Interface mutations in a minibinder against Carrier domain-containing protein

The target was Carrier domain-containing protein, with the sequence: MSNFISNLLSTLSFSEKKQAAVELNEDSIKHWLVQKMGALLKIDPSQVDTARSFESYGLDSLVAVKVAGDLEKFMEQRLSPALLFEYSSIDDLSKYLANELTTSEV

The starting minibinder had the sequence: SPADRNFSVAQLRRLRRLISRAIREIKRHIRRLVAAGKEDDEHGNELGMPVATQKRVLAELQADLANLERELAAA

The two are predicted to dock like this:
Amino acid sequence: MSNFISNLLSTLSFSEKKQAAVELNEDSIKHWLVQKMGALLKIDPSQVDTARSFESYGLDSLVAVKVAGDLEKFMEQRLSPALLFEYSSIDDLSKYLANELTTSEV
Amino acid sequence: SPADRNFSVAQLRRLRRLISRAIREIKRHIRRLVAAGKEDDEHGNELGMPVATQKRVLAELQADLANLERELAAA
Repeated sequence: MSNFISNLLSTLSFSEKKQAAVELNEDSIKHWLVQKMGALLKIDPSQVDTARSFESYGLDSLVAVKVAGDLEKFMEQRLSPALLFEYSSIDDLSKYLANELTTSEV
Repeated sequence: SPADRNFSVAQLRRLRRLISRAIREIKRHIRRLVAAGKEDDEHGNELGMPVATQKRVLAELQADLANLERELAAA
């Protein structure tokens, strides 16, 4: 029984914090998208303009599906790739997603 | 609300083109993986997801397109 608590704490140590996982908010979503776009474009993340549209960066439809899938894994929420077409910049998308996180109120 | 968007007919038509292209591309990708017997392959394909997940995404895009077509027909 006591070894069970020890092992449980190891496993959960921190499920509450997701093991130093970044909290999900507008800033952390924006940061993730900036890092992702930098990797896709092969440029320094500091060069990514968060107000510029994904389409103007040349992001094609299949790459948008991949990015949406990766974002879904990061946020642990179902996300349609159509959101990247609809909210077409990092600023627009991160603001929308952060608002969705806060809509589950009493 | 964040979903309160005031899209013009031109913007709706652009969105239709983008979603329709995504649907065509993911259908092609699924067919290639099925033909190659790689339905469960997650890490070795362009999307980083197994075919079952790609089919779920496809169904969502098809629903989005249907909603968009209704919006365009009402415009």

All structures and outcomes described here came from computed predictions of the interface, not from measurements of affinity.

The first mutant, P2I, performed about as well in silico as the starting design, which remained the reference. In the binder's N-terminal loop, proline had made no steady target contact, whereas isoleucine lay against target E86 and formed a backbone hydrogen bond with it. These added contacts brought no evident advantage in this background.

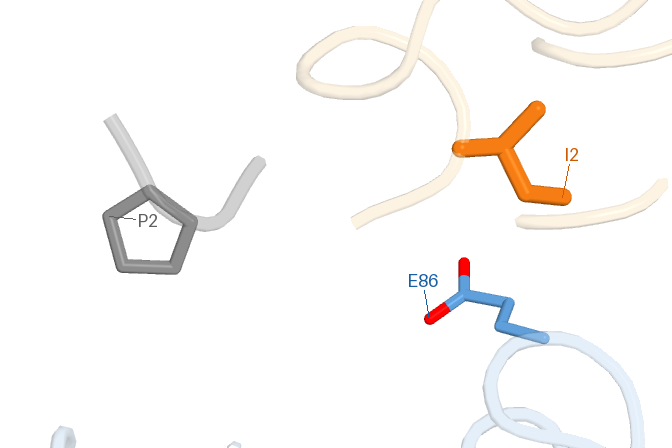
P2I beside target E86, with the old binder laid onto the new pose, the old side chain in gray, the new in orange and the target residue in blue. Only one of the repeated predictions is pictured each time, with dashes for its possible hydrogen bonds; the discussion ignores those that don't recur across predictions.

E25S+E46M underperformed the reference by a wide margin in silico. Binder E25, in helix 1, had rested against target L62, while the loop residue E46 only grazed target L62 and K66. The mutant could not be placed reliably on the target, and the effect of shortening one glutamate could not be separated from that of making the other hydrophobic.

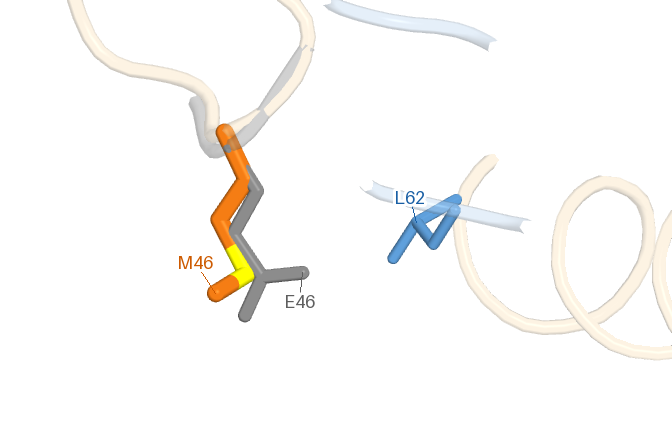
E46M near target L62, with the mutant laid onto the reference pose.

E60Y left the modelled likelihood of binding essentially unchanged. In binder helix 2, glutamate had formed a salt bridge with target R78; tyrosine hydrogen-bonded to that arginine and lay against both it and target S80. Elsewhere, binder R14 gained a hydrogen bond to the backbone of target F85, and binder G48 lost its backbone bond to target K73. Gains and losses may have cancelled, and the mutation was not kept.

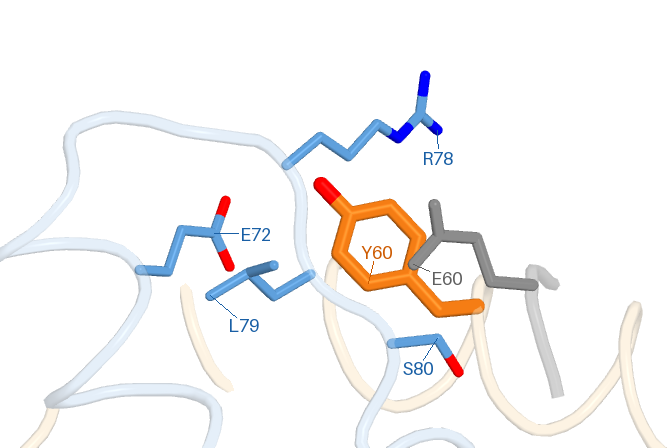
E60Y with target E72, R78, L79 and S80.

E42Q was level with the reference in silico and was not carried forward. Replacing this binder loop glutamate with its neutral amide removed a salt bridge to target K73 and left no steady contact, suggesting that the charge pair contributed little.

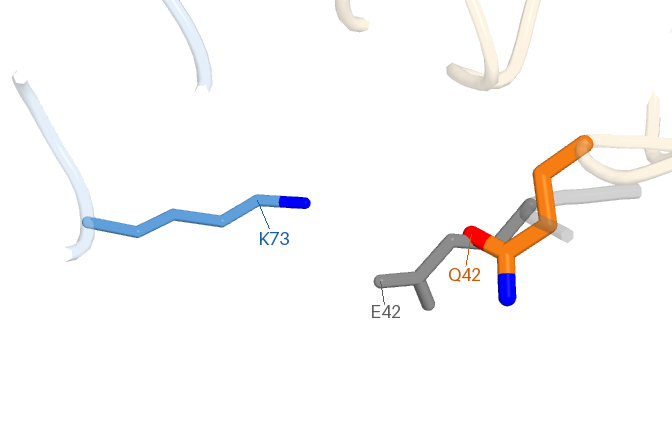
E42Q beside target K73.

By the model, L15F+E25V was far less likely to bind. Both positions lay in binder helix 1, where L15 had contacted target F85 and E86, and E25 target L62. No dependable complex was predicted. The larger ring may have crowded target F85, or the β-branched valine may have strained the helix, but neither mutation was tested alone.

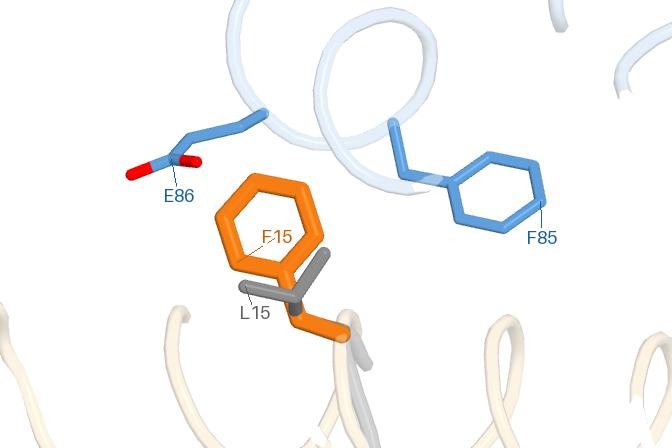
L15F near target F85 and E86, with the mutant laid onto the reference pose.

I19E made no appreciable difference in silico, and the reference stood. In binder helix 1, isoleucine had touched target A82 and F85, and glutamate kept only the F85 contact, presumably through its methylene groups. Binder R14 gained a hydrogen bond to the target F85 backbone, while binder D64 lost its bond to target S80 and sat near the like charge of target E86. Position 19 thus tolerated a charge despite its nonpolar neighbours.

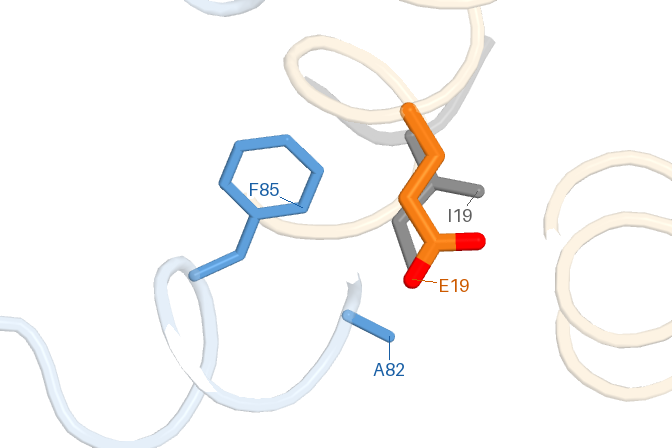
I19E with target A82 and F85.

R56D+L61F greatly underperformed in silico. In binder helix 2, R56 had formed a salt bridge with target E72 and lain against target R78 despite their like charges, while L61 had covered target P81 and A82. The mutant had no well-defined placement. Aspartate could have repelled target E72, and phenylalanine could have fitted poorly where leucine sat; either might account for the loss.

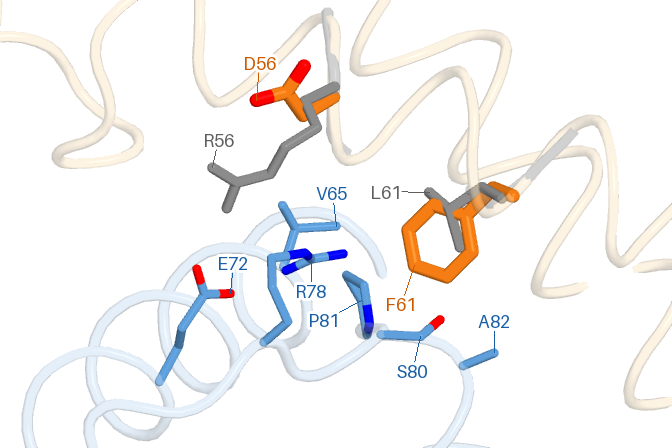
R56D+L61F laid onto the reference pose, with target V65, E72, R78, S80, P81 and A82.

With P2W+L47Q, binding became much less likely by the model. Binder P2 had lacked a steady partner, but the loop residue L47 had nestled against target L62, V65 and K66. A polar amide would suit that largely aliphatic patch poorly, although the uncertain pose and the accompanying tryptophan prevented assigning the result to L47Q.

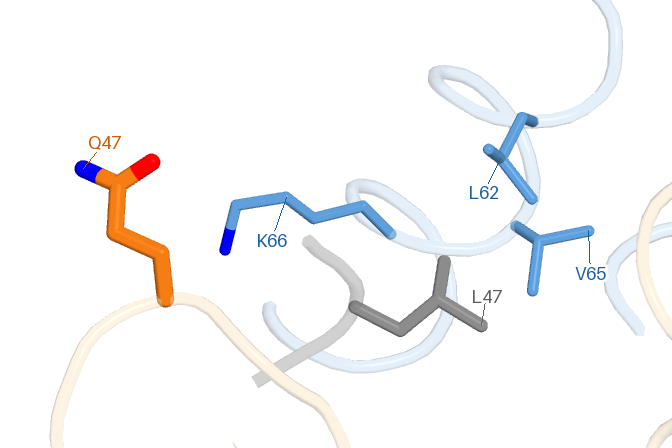
L47Q laid onto the reference pose, with target L62, V65 and K66.

A22V underperformed the reference in silico. The alanine methyl group in binder helix 1 had sat against target F85, and with valine the binder's position became uncertain. The helix probably approached the target too closely here to accommodate a branched side chain.

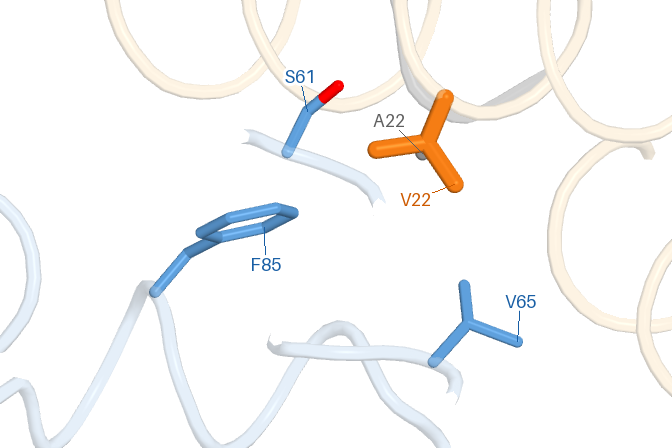
A22V with target S61, V65 and F85.

The model rated R5W far less likely to bind. From the binder's N-terminal loop, arginine had lain along target E86 and Y87, forming a salt bridge with the former and a hydrogen bond with the latter. Tryptophan yielded no reliable complex, plausibly because its rigid, neutral ring could supply neither the charge nor the flexible reach of arginine.

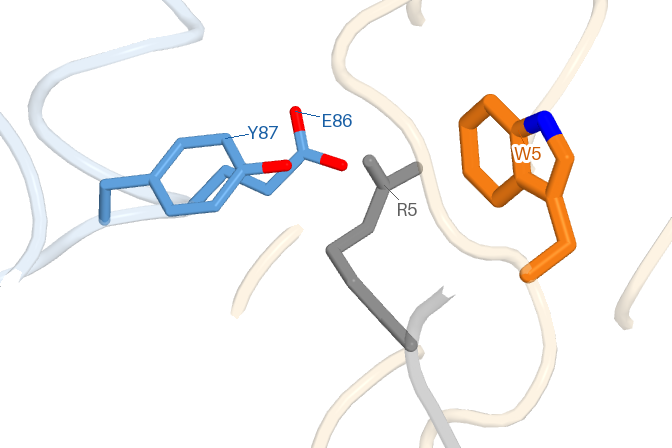
R5W laid onto the reference pose, with target E86 and Y87.

R21E outperformed the starting design in silico and became the reference. Arginine in binder helix 1 had merely leaned on target S61, whereas glutamate formed a hydrogen bond with it. A carboxylate is a good acceptor for a serine hydroxyl or a backbone amide, so this more specific contact may explain the gain.

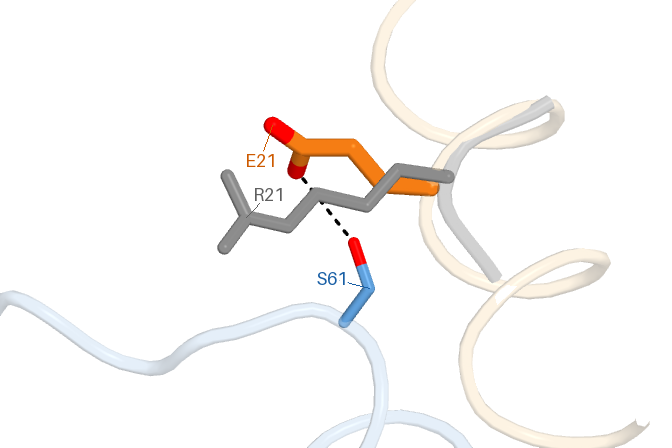
R21E beside target S61.

On the R21E background, A22F underperformed severely in silico. It put an aromatic ring where the binder's methyl group had met target F85, and no convincing bound arrangement emerged. As with valine, lack of room seemed to outweigh any benefit from added hydrophobic surface.

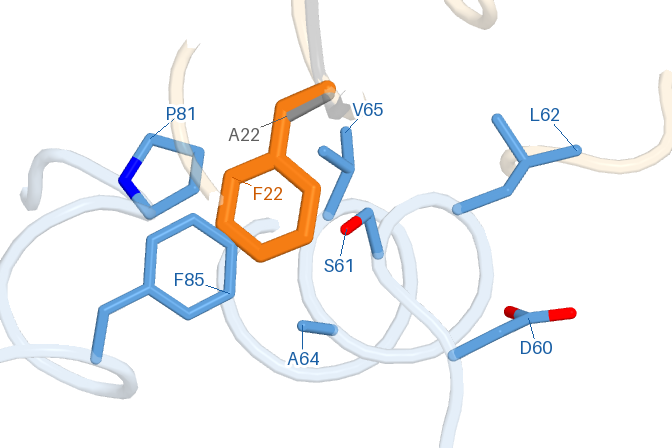
A22F laid onto the reference pose, with target residues including S61, V65, P81 and F85.

P2I, now added to R21E, was more likely to bind by the model and was carried forward. Binder P2 had only brushed target E86, while isoleucine settled against it. Binder A22 and E60 gained contacts with target S61 and P81, respectively, and the losses included those of binder F7 with target E86 and binder L47 with target V65. Since P2I had been neutral earlier, its value appeared to depend on the background, for reasons the contacts did not make clear.

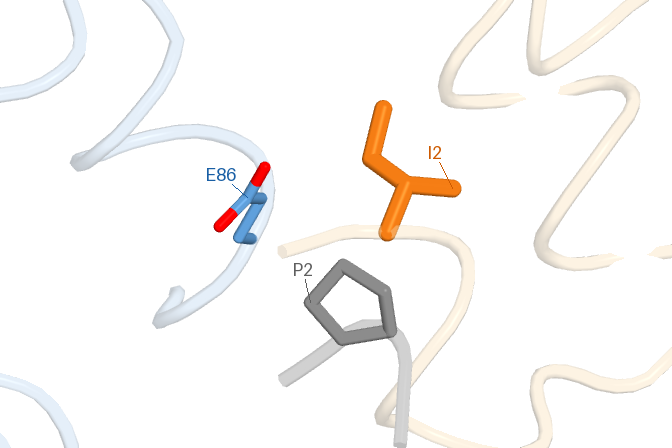
P2I beside target E86, with the old binder laid onto the new pose.

R14F+A22H strongly underperformed the P2I+R21E reference in silico. In binder helix 1, R14 had formed a salt bridge with target E55 and a hydrogen bond to the target F85 backbone, and A22 had fitted against target S61 and F85. The mutant's placement was unresolved. Phenylalanine could make neither polar interaction, and histidine probably crowded position 22, so both mutations may have contributed.

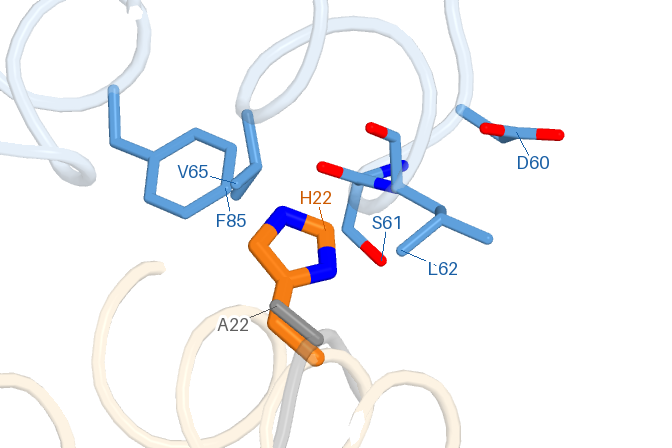
A22H laid onto the reference pose, with target D60, S61, L62, V65 and F85.

L61E made binding far less likely, by the model. Leucine in binder helix 2 had covered the nonpolar side chains of target P81 and A82, and the mutant found no trustworthy pose. Burying a carboxylate there would probably have stripped it of water without providing a compensating partner.

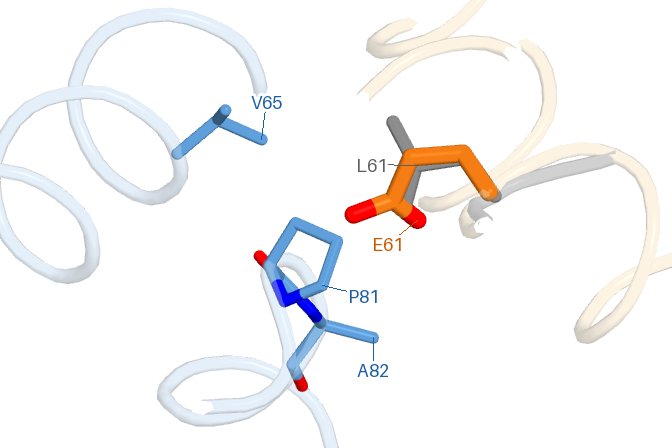
L61E laid onto the reference pose, with target V65, P81 and A82.

E25G+E71R outperformed the reference in silico by a large margin, and both mutations were retained. Glycine in binder helix 1 kept only a glancing contact with target L62, and position 71 in helix 2 had no steady target contact before or after. Elsewhere, target E86 gained a backbone hydrogen bond with binder S1 and recovered its close contact and salt bridge with binder R5. Binder D64 no longer sat near the like charge of target E86, and binder E42 lost its salt bridge to target K73. The benefit may have come indirectly from a reseating of the binder, but neither mutation could be credited alone.

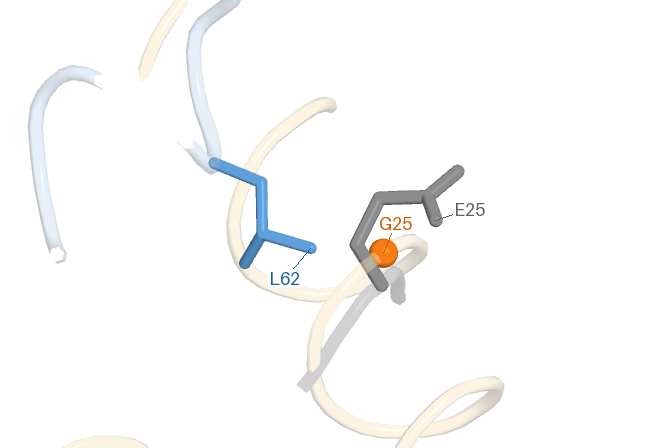
E25G beside target L62.

Against this new reference, R14K+A22L was much less likely to bind by the model. Binder K14 preserved the salt bridge with target E55, and binder L22 reached target P81 as well as S61 and F85. However, binder S1 lost its hydrogen bond to target E86, binder R5 no longer lay against that residue, and binder I19 shifted from target F85 to A82. Leucine may have displaced the helix, consistent with the other enlargements at position 22, though a role for lysine was not excluded.

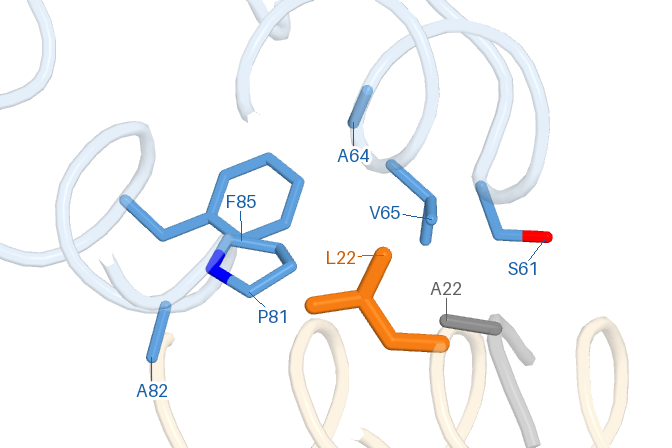
A22L with target S61, A64, V65, P81, A82 and F85.

L47A underperformed heavily in silico. The binder's loop leucine had lain against target L62 and K66, and trimming it to a methyl group left the complex poorly defined. This single mutation suggested that the loop needed a sizeable nonpolar side chain to hold that patch.

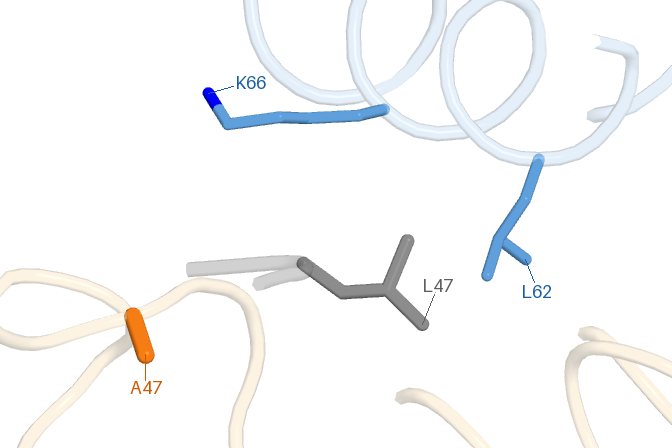
L47A laid onto the reference pose, with target L62 and K66.

The best design overall was P2I+R21E+E25G+E71R, which far outperformed the starting design in silico. Its sequence was: SIADRNFSVAQLRRLRRLISEAIRGIKRHIRRLVAAGKEDDEHGNELGMPVATQKRVLAELQADLANLERRLAAA

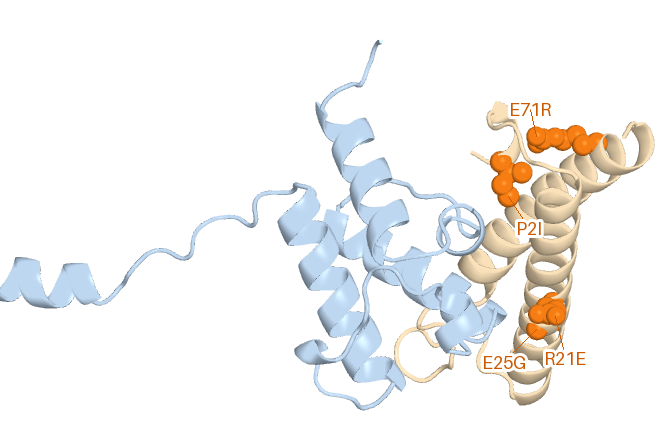
The final complex, with the target in pale blue, the binder in pale orange and the side chains that differ from the start as orange spheres.

Taken together, the predictions favored a binder that covered three largely nonpolar sites with closely fitting side chains. Binder L15, L18, I19 and A22 surrounded target F85, binder V57 and L61 met the patch formed by target P81 and A82, and binder L47 lay against target L62 and K66. Alanine was preferred at position 22, and leucine at positions 47 and 61.

Around these sites, the predictions favored arginine at binder position 5 for target E86 and Y87, glutamate at position 21 for target S61 and, once that glutamate was present, isoleucine at position 2 for target E86. Binder G25 and R71 were favored as a pair. The best design also had salt bridges from binder R14 and R17 to target E55, although their importance was not isolated. Binder positions 19, 42 and 60 tolerated the replacements tried. The changes to avoid, by the model, were added bulk at binder position 22, a small or possibly a polar residue at 47, a negative charge at 61, and an uncharged aromatic ring in place of R5.